Antibody Fv edits against Giardia intestinalis tubulin-specific chaperone A

Target, tubulin-specific chaperone A: MTEIAKKLTKEASITKRLAKDVLADAKELQCERARLEKMKSEGAEEGRLNIQTNVIKDVEESIPANLARLQKQIKAMEAVLKEAEALPTPPEKELEAAKEALKFATDTYESNKK

Starting Fv, numbered sequentially along each chain: VH: QVQLQESGPGLVKPSETLSLTCTVSGFSDEYNDDHWVRQAPGKGLEWLGVIYEDGSTDYNTPFTSRLTISVDTSKNQFSLKLSSVTAADTAVYYCARVEPRFKVHWGQGTLVTVSS VL: EIVLTQSPDFQSVTPKEKVTITCRASQSVDFELHWYQQKPDQSPKLLIKHAKIAASGIPSRFSGSGSGTDFTLTINSLEAEDAATYYCQQTYSEPLTFGQGTKLEIK

In silico complex, binder last:
């Protein structure tokens, strides 16, 4: 396997992982907020409510950080793609997989940015 | 809840191939990386390699010529093969799965001894 | 390869005291630094992820801080059950690496 083919595959995997982190943050925030409201409606003790509030704050803090990581990785993926496409015989299989990863990541970022 | 279990021979002869399988059970997110980590007796943790969701792999530098990590999605398993083993490869071998939001699940570990 | 150096290698500590363990990376790992606890004959257990976020179910006496190259794990009011070996791990770049470990014992 050529060095550029390895680099494409590795960066595509990181790109997909960071996109999936952004999606997981959004889902978990929705779920944890719903849990807090259910706990309130059931009369949960203040100590338990405070613990759940801290869980929500933890997820809220992760969201902008993960979006920033994803944006940085999108740029890194684009740079590797440009490098690979400039070669006389680009690794076609790895190139196509990386483009799919980039599209997934870009769509995810645009859908979740504010 | 995701659970991981290592399986394979506990004793391997020098120069042979160490082969382990990690079986994953329970509800698992579809966005995972699967890792192998080892720990020699009395020593620290050493990362061996990873297999990503798309089947791509990356191995720690000392192992690039001897290590193969593979996956069998139909059995919810991933595997490690380490060729040409020596006594220096005696260790507890852990499999681990990293789900989104850095949710890490470890197997219980299995001791593999390399001895004549 | 990014080398993680922990300090101290070993510490004997009285219950209820505050414990600080440091991890220094040979180059920046941003916030991609995680802390694990390992008790004898057990698998590692994630304590702190991304430098400062506690993993699910971790007691509040555990906290993490730092970014870039210098990281700290703090245990406020040590409990007897906290006797273990602690490892930092970076996931910023492959190969993924662990610190050499810090063994805590109860005095």
């Amino acid at each position: 396997m050529t060095e550029i083919a390895k680099k494409l595959t590795k960066e595509a995997s990181i790109t997909k992982r960071l996109a999936k982190d952004v999606l997981a943050d959004a889902k978990e925030l929705q779920c944890e907020r719903a849990r807090l409201e259910k706990m309130k409606s059931e009369g949960a003790e203040e100590g338990r409510l405070n613990i759940q509030t801290n869980v929500i704050k933890d997820v809220e803090e992760s969201i902008p950080a993960n979006l920033a990581r994803l944006q940085k990785q999108i740029k890194a993926m684009e740079a590797v793609l440009k490098e690979a496409e400039a070669l006389p015989t680009p690794p076609e299989k790895e190139l196509e997989a990386a483009k799919e990863a980039l599209k997934f990541a870009t769509d995810t970022y645009e859908s979740n940015k504010k | 809840q995701v659970q991981l279990q290592e399986s394979g021979p506990g004793l391997v002869k020098p120069s042979e191939t160490l082969s382990l399988t990690c079986t994953v059970s329970g509800f698992s997110d579809e966005y995972n990386d699967d890792h192998w980590v080892r720990q020699a007796p009395g020593k620290g943790l050493e990362w061996l390699g990873v297999i990503y969701e798309d089947g791509s792999t990356d191995y720690n530098t000392p192992f690039t010529s001897r290590l193969t990590i593979s996956v069998d999605t139909s059995k919810n398993q991933f595997s490690l093969k380490l060729s040409s083993v020596t006594a220096a490869d005696t260790a507890v071998y852990y499999c681990a799965r990293v789900e989104p939001r850095f949710k890490v699940h470890w197997g219980q570990g299995t001791l593999v001894t390399v001895s004549s | 390869e990014i080398v993680l150096t922990q300090s101290p290698d070993f510490q004997s500590v009285t219950p209820k005291e505050k414990v600080t363990i440091t991890c220094r990376a040979s180059q920046s790992v941003d916030f991609e630094l995680h802390w694990y606890q390992q008790k004898p004959d057990q698998s590692p257990k994630l304590l702190i992820k991304h430098a400062k976020i506690a993993a699910s179910g971790i007691p509040s006496r555990f906290s993490g801080s730092g970014s870039g190259t210098d990281f700290t794990l703090t245990i406020n009011s040590l409990e007897a059950e906290d006797a273990a070996t602690y490892y930092c791990q970076q996931t910023y770049s492959e190969p993924l690496t662990f610190g050499q470990g810090t063994k805590l014992e109860i005095k």

All structures and binding effects described here were computed, not measured in a laboratory.

1. The mutant with heavy glutamate 30, tyrosine 31 and glutamate 53 each changed to aspartate, modelled in complex with the target, was seemingly a weaker binder than the starting design. Heavy Tyr31 had rested against target Lys20, heavy Glu30 had grazed it, and heavy Glu53 had made no lasting contact. The mutant could not be placed reliably, so neither a contact nor a single edit could be blamed. The starting design remained the baseline.

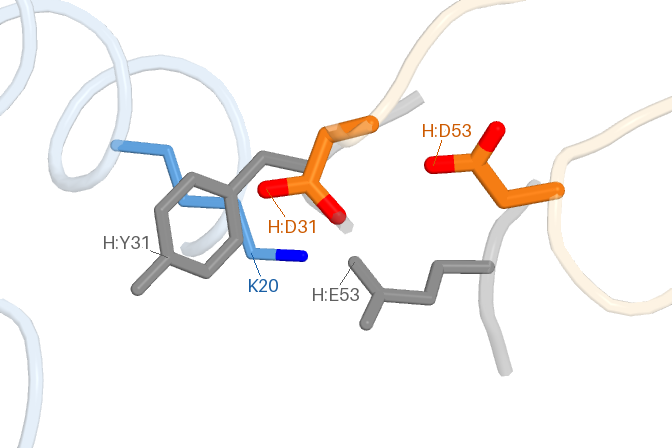
Heavy tyrosine 31 and glutamate 53 to aspartate with target Lys20, showing old side chains in gray, new ones in orange and the target in blue. In every panel, a dashed line is a polar contact in that particular model; the discussion ignores those that don't recur across predictions.

2. With heavy tyrosine 31 to aspartate, heavy serine 56 to valine and light glutamate 94 to aspartate in place, the Fv was predicted to bind better. Heavy Asp31 stayed against target Lys20 and added a salt bridge to it. Heavy Val56 settled on target Thr9, which serine had only brushed. Light Asp94 traded a salt bridge with target Lys10 for packing, heavy Asp58 gained packing on that lysine, and heavy Pro100 eased off target Lys20. Charge pairing and added nonpolar contact may have helped, but no edit was isolated, and heavy Asp31 had also been in mutant 1. All three edits entered the baseline.

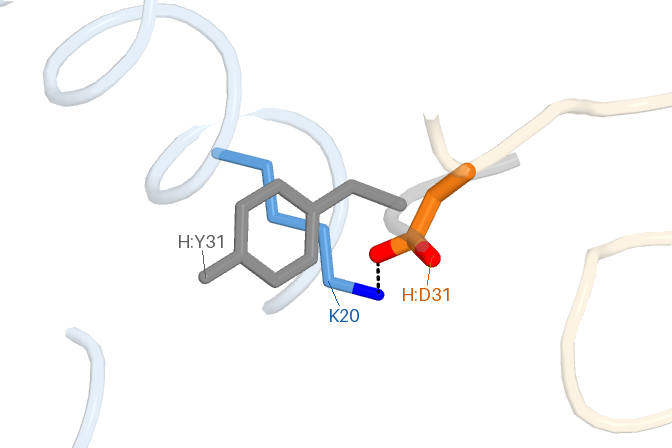
Heavy tyrosine 31 to aspartate, with target Lys20.

3. Heavy aspartate 33 to glutamate was predicted to strongly disfavor complex formation. Glutamate kept the salt bridge to target Arg17 and also lay against it, but heavy Asp54 lost its hydrogen bond to target Ser13. Since the charge was unchanged, the extra methylene may have strained a closely spaced pairing. The edit was dropped.

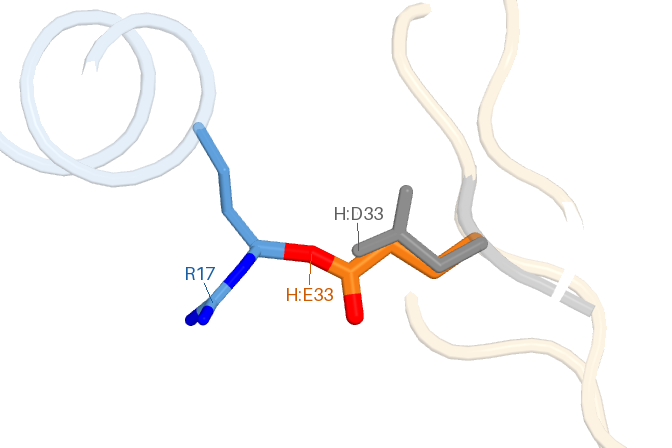
Heavy aspartate 33 to glutamate, with target Arg17.

4. For the heavy aspartate 58 to lysine mutant, computed affinity declined sharply. Aspartate had lain against target Lys10 and formed a salt bridge with it, whereas the mutant had no dependable binding position. The charge reversal probably replaced attraction with repulsion between lysines. The baseline kept heavy Asp58.

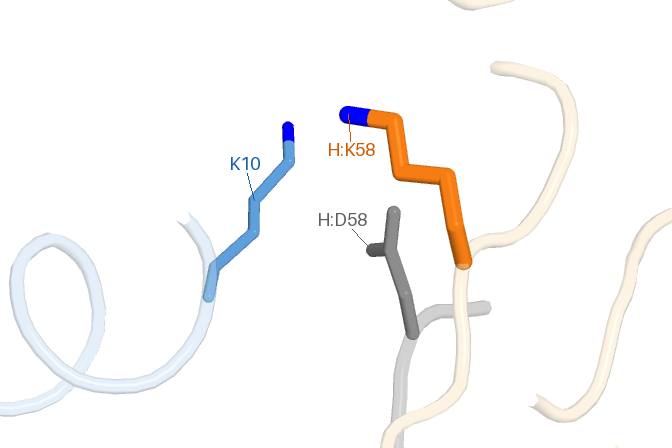
Heavy aspartate 58 to lysine, with target Lys10.

5. The model suggested that heavy glutamate 53 to tryptophan, aspartate 54 to tyrosine and proline 100 to arginine together left affinity far lower than before. Heavy Asp54 had hydrogen-bonded to target Ser13 and paired with target Lys16, while the other two residues had only skimmed the surface. No trustworthy arrangement emerged for the mutant. Removing acids and adding bulk and positive charge near a basic stretch could explain this, though the edits could not be separated. None was kept.

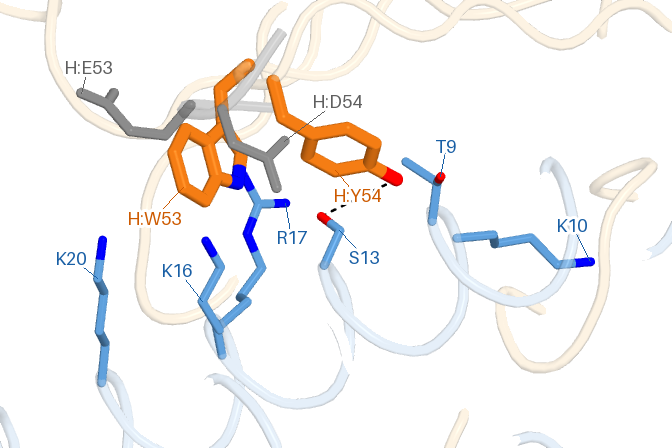
Heavy aspartate 54 to tyrosine and glutamate 53 to tryptophan, with target Thr9, Lys10, Ser13, Lys16, Arg17 and Lys20.

6. The light phenylalanine 31 to histidine mutant, modelled with the target, was seemingly no different as a binder. Phenylalanine had just reached target Ala65, and the smaller, more polar ring made no persistent contact. That marginal touch apparently contributed little. The baseline was unchanged.

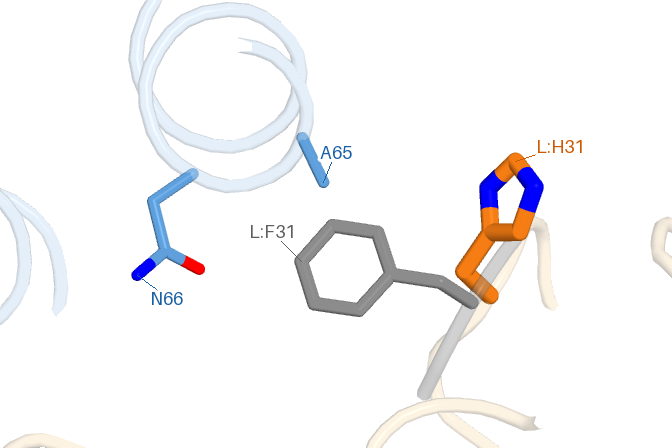
Light phenylalanine 31 to histidine, with target Ala65 and Asn66.

7. With light phenylalanine 31 to methionine in place, the modelled Fv plausibly bound about the same. The flexible, nonpolar methionine also gave up the faint contact with target Ala65. Together with histidine, this suggested a tolerant position at the rim of the interface. Light Phe31 stayed.

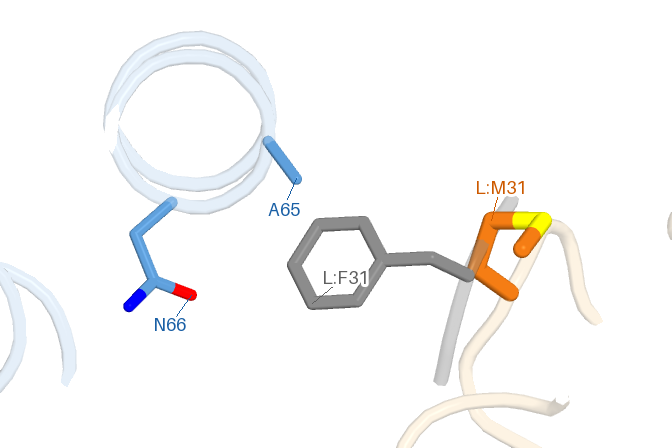
Light phenylalanine 31 to methionine, with target Ala65 and Asn66.

8. Heavy aspartate 58 to glutamate likely disfavored complex formation, according to the prediction. Both acids lay against target Lys10 and formed a salt bridge with it, so the contacts did not explain the decline. It was milder than with lysine, which suggested that charge mattered here and that length mattered too. The edit was not carried forward.

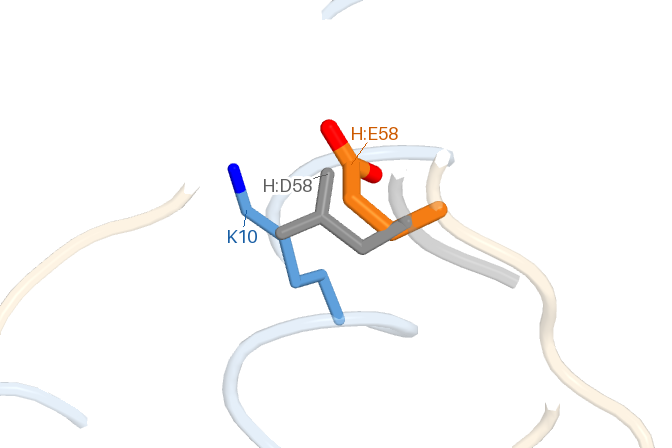
Heavy aspartate 58 to glutamate, with target Lys10.

9. For the light proline 95 to isoleucine mutant, predicted affinity fell steeply. Neither residue held a contact with the target, yet the Fv shifted. Light His50 came against target Arg69, while heavy Tyr52 lost its packing on target Ser13 and heavy Asp54 lost its bonds to target Ser13 and Lys16. Proline restricts the backbone, and may have held light CDR3 in a shape that positioned both chains. The baseline retained it.

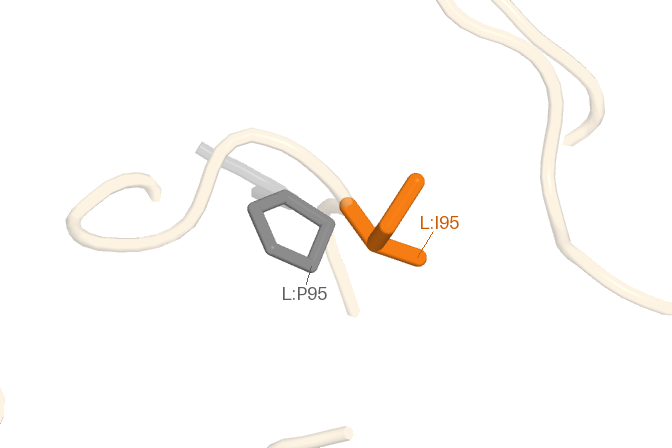
Light proline 95 to isoleucine, with no target residue near enough to be drawn.

10. The model suggested that light glutamate 32 to tryptophan left affinity higher than before. In the baseline, glutamate had leaned on target Arg69 without the salt bridge seen in the starting design. Tryptophan spread across target Ala65, Asn66 and Arg69. A broad indole can cover a helix surface and lie favorably against arginine, which probably accounted for the gain. Light Trp32 joined the baseline.

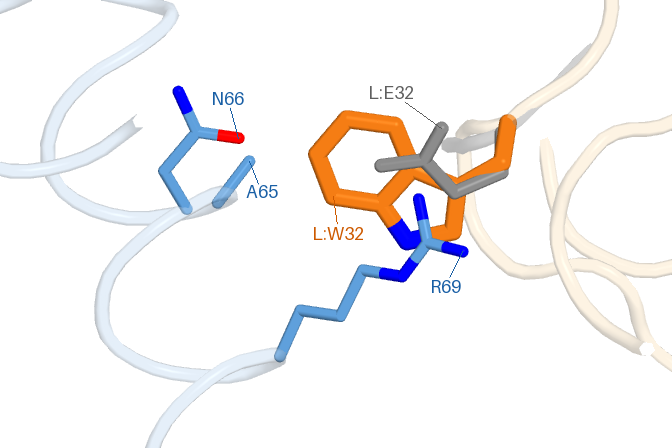
Light glutamate 32 to tryptophan, with target Ala65, Asn66 and Arg69.

11. The heavy tyrosine 52 to serine mutant, modelled in the complex, was seemingly a much weaker binder. Tyrosine had pressed against target Ser13, which the replacement scarcely reached. Heavy Asp54 also lost its hydrogen bond to target Ser13, and light Trp32 its packing on target Ala65. The ring probably filled the space over a small target residue and steadied nearby contacts. Heavy Tyr52 was kept.

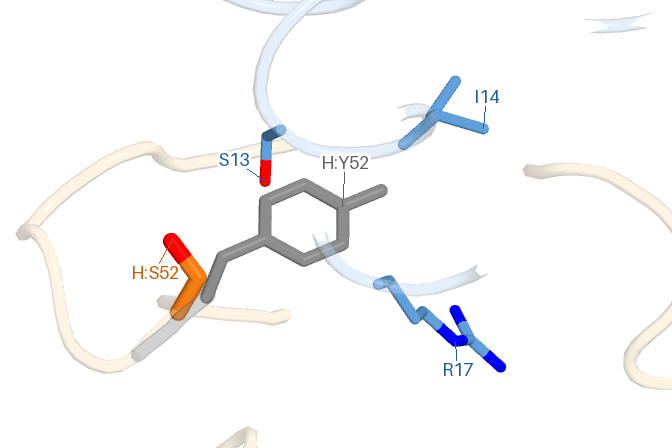
Heavy tyrosine 52 to serine, with target Ser13, Ile14 and Arg17.

12. With heavy proline 100 to valine in place, the Fv was expected to bind better. Proline had made only glancing contact with target Asp21 and Ala24, whereas valine nestled against target Lys20 and Ala24. Its branched hydrocarbon plausibly suited the alanine methyl and the nonpolar stem of the lysine. Although light Trp32 lost its packing on target Ala65, this mutant became the baseline.

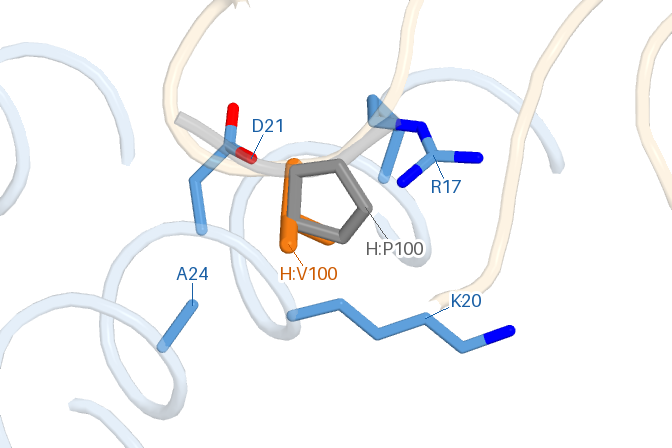
Heavy proline 100 to valine, with target Arg17, Lys20, Asp21 and Ala24.

13. Light tryptophan 32 to glutamate was computed to disfavor complex formation. The restored glutamate lay against target Arg69 and formed a salt bridge with it, but did not cover target Asn66 as tryptophan had. Broad contact therefore seemed worth more here than a charge pair. Light Trp32 remained.

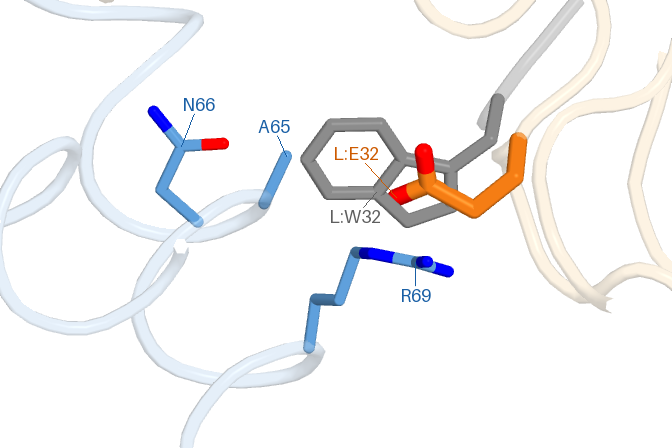
Light tryptophan 32 to glutamate, with target Ala65, Asn66 and Arg69.

14. For the mutant combining heavy aspartate 33 to glutamate, heavy glutamate 53 to aspartate and light tryptophan 32 to glutamate, predicted affinity declined greatly. Heavy Glu33 kept the salt bridge to target Arg17 and added packing. Heavy Glu53 had by now paired with target Arg17 and Lys20, and the shorter aspartate held neither. Light Glu32 again exchanged contact with target Asn66 for a salt bridge to target Arg69. That arginine gained packing and a hydrogen bond from light His50 but lost its backbone hydrogen bond with light Tyr92. The other two edits had each been unfavorable alone, so the share due to heavy Asp53 was unknown. All three were discarded.

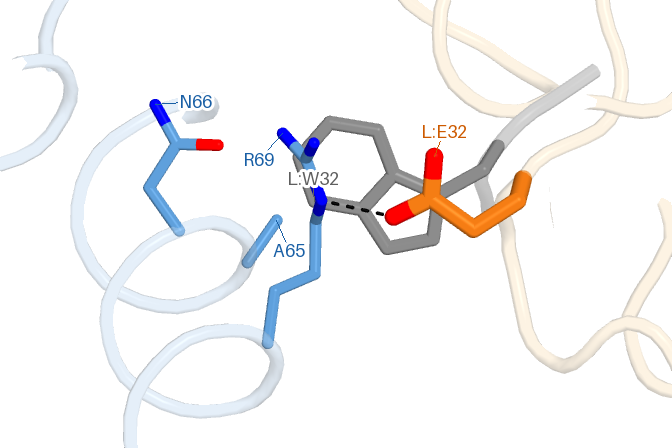
Light tryptophan 32 to glutamate in the combined mutant, with target Ala65, Asn66 and Arg69.

15. The model suggested that heavy aspartate 33 to glutamate, made alone on the current baseline, left affinity far lower than before. Glutamate again kept the salt bridge to target Arg17 and pressed against it, and light Phe31 gained packing on target Ala65. These contacts did not explain the drop. The hydrogen bond lost in mutant 3 was not lost here, which left side-chain length as the likelier common cause. The edit was rejected.

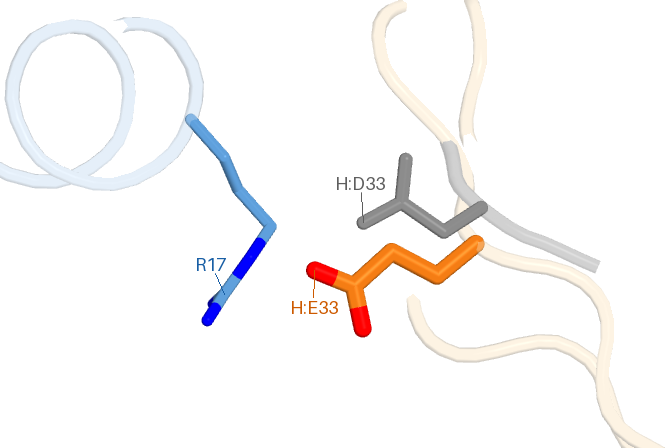
Heavy aspartate 33 to glutamate, shown beside target Arg17.

The best design overall was mutant 12, which carried heavy Asp31, Val56 and Val100 with light Trp32 and Asp94. It was predicted to bind far better than the starting design, and its interface was modelled with moderate confidence.

Final Fv: VH: QVQLQESGPGLVKPSETLSLTCTVSGFSDEDNDDHWVRQAPGKGLEWLGVIYEDGVTDYNTPFTSRLTISVDTSKNQFSLKLSSVTAADTAVYYCARVEVRFKVHWGQGTLVTVSS VL: EIVLTQSPDFQSVTPKEKVTITCRASQSVDFWLHWYQQKPDQSPKLLIKHAKIAASGIPSRFSGSGSGTDFTLTINSLEAEDAATYYCQQTYSDPLTFGQGTKLEIK

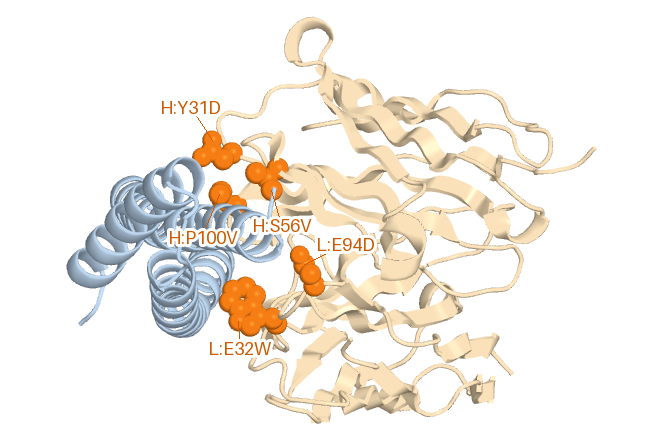
The whole final complex, with the target in pale blue, the binder in pale orange and the side chains that differ from the start as orange spheres.

The predictions favored a binder that met the target's basic helical face with acids of suitable length. Heavy Asp58 paired with target Lys10, heavy Asp54 with target Lys16, heavy Asp33 with target Arg17, heavy Asp31 with target Lys20, and heavy Glu53 with target Arg17 and Lys20. The evidence was clearest at heavy 33 and 58, where even glutamate was disfavored. Heavy Arg101 paired with target Asp25 and light Asp30 with target Lys72, and light Ile53 lay on target Asp58, Glu61 and Ser62, but these positions were never edited.

Alongside the charges, the predictions favored close packing: tyrosine at heavy 52 over target Ser13 and Ile14, valine at heavy 100 against target Lys20 and Ala24, and tryptophan at light 32 across target Asn66 and Arg69. Heavy Val56 on target Thr9 fitted this pattern but was never tested alone, and light 31 tolerated both replacements tried. The predictions argued against lengthening heavy Asp33 or Asp58, placing a positive charge opposite target Lys10, shrinking heavy Tyr52, trading light Trp32 for a salt bridge, and replacing light Pro95, which seemed to matter without steadily touching the target.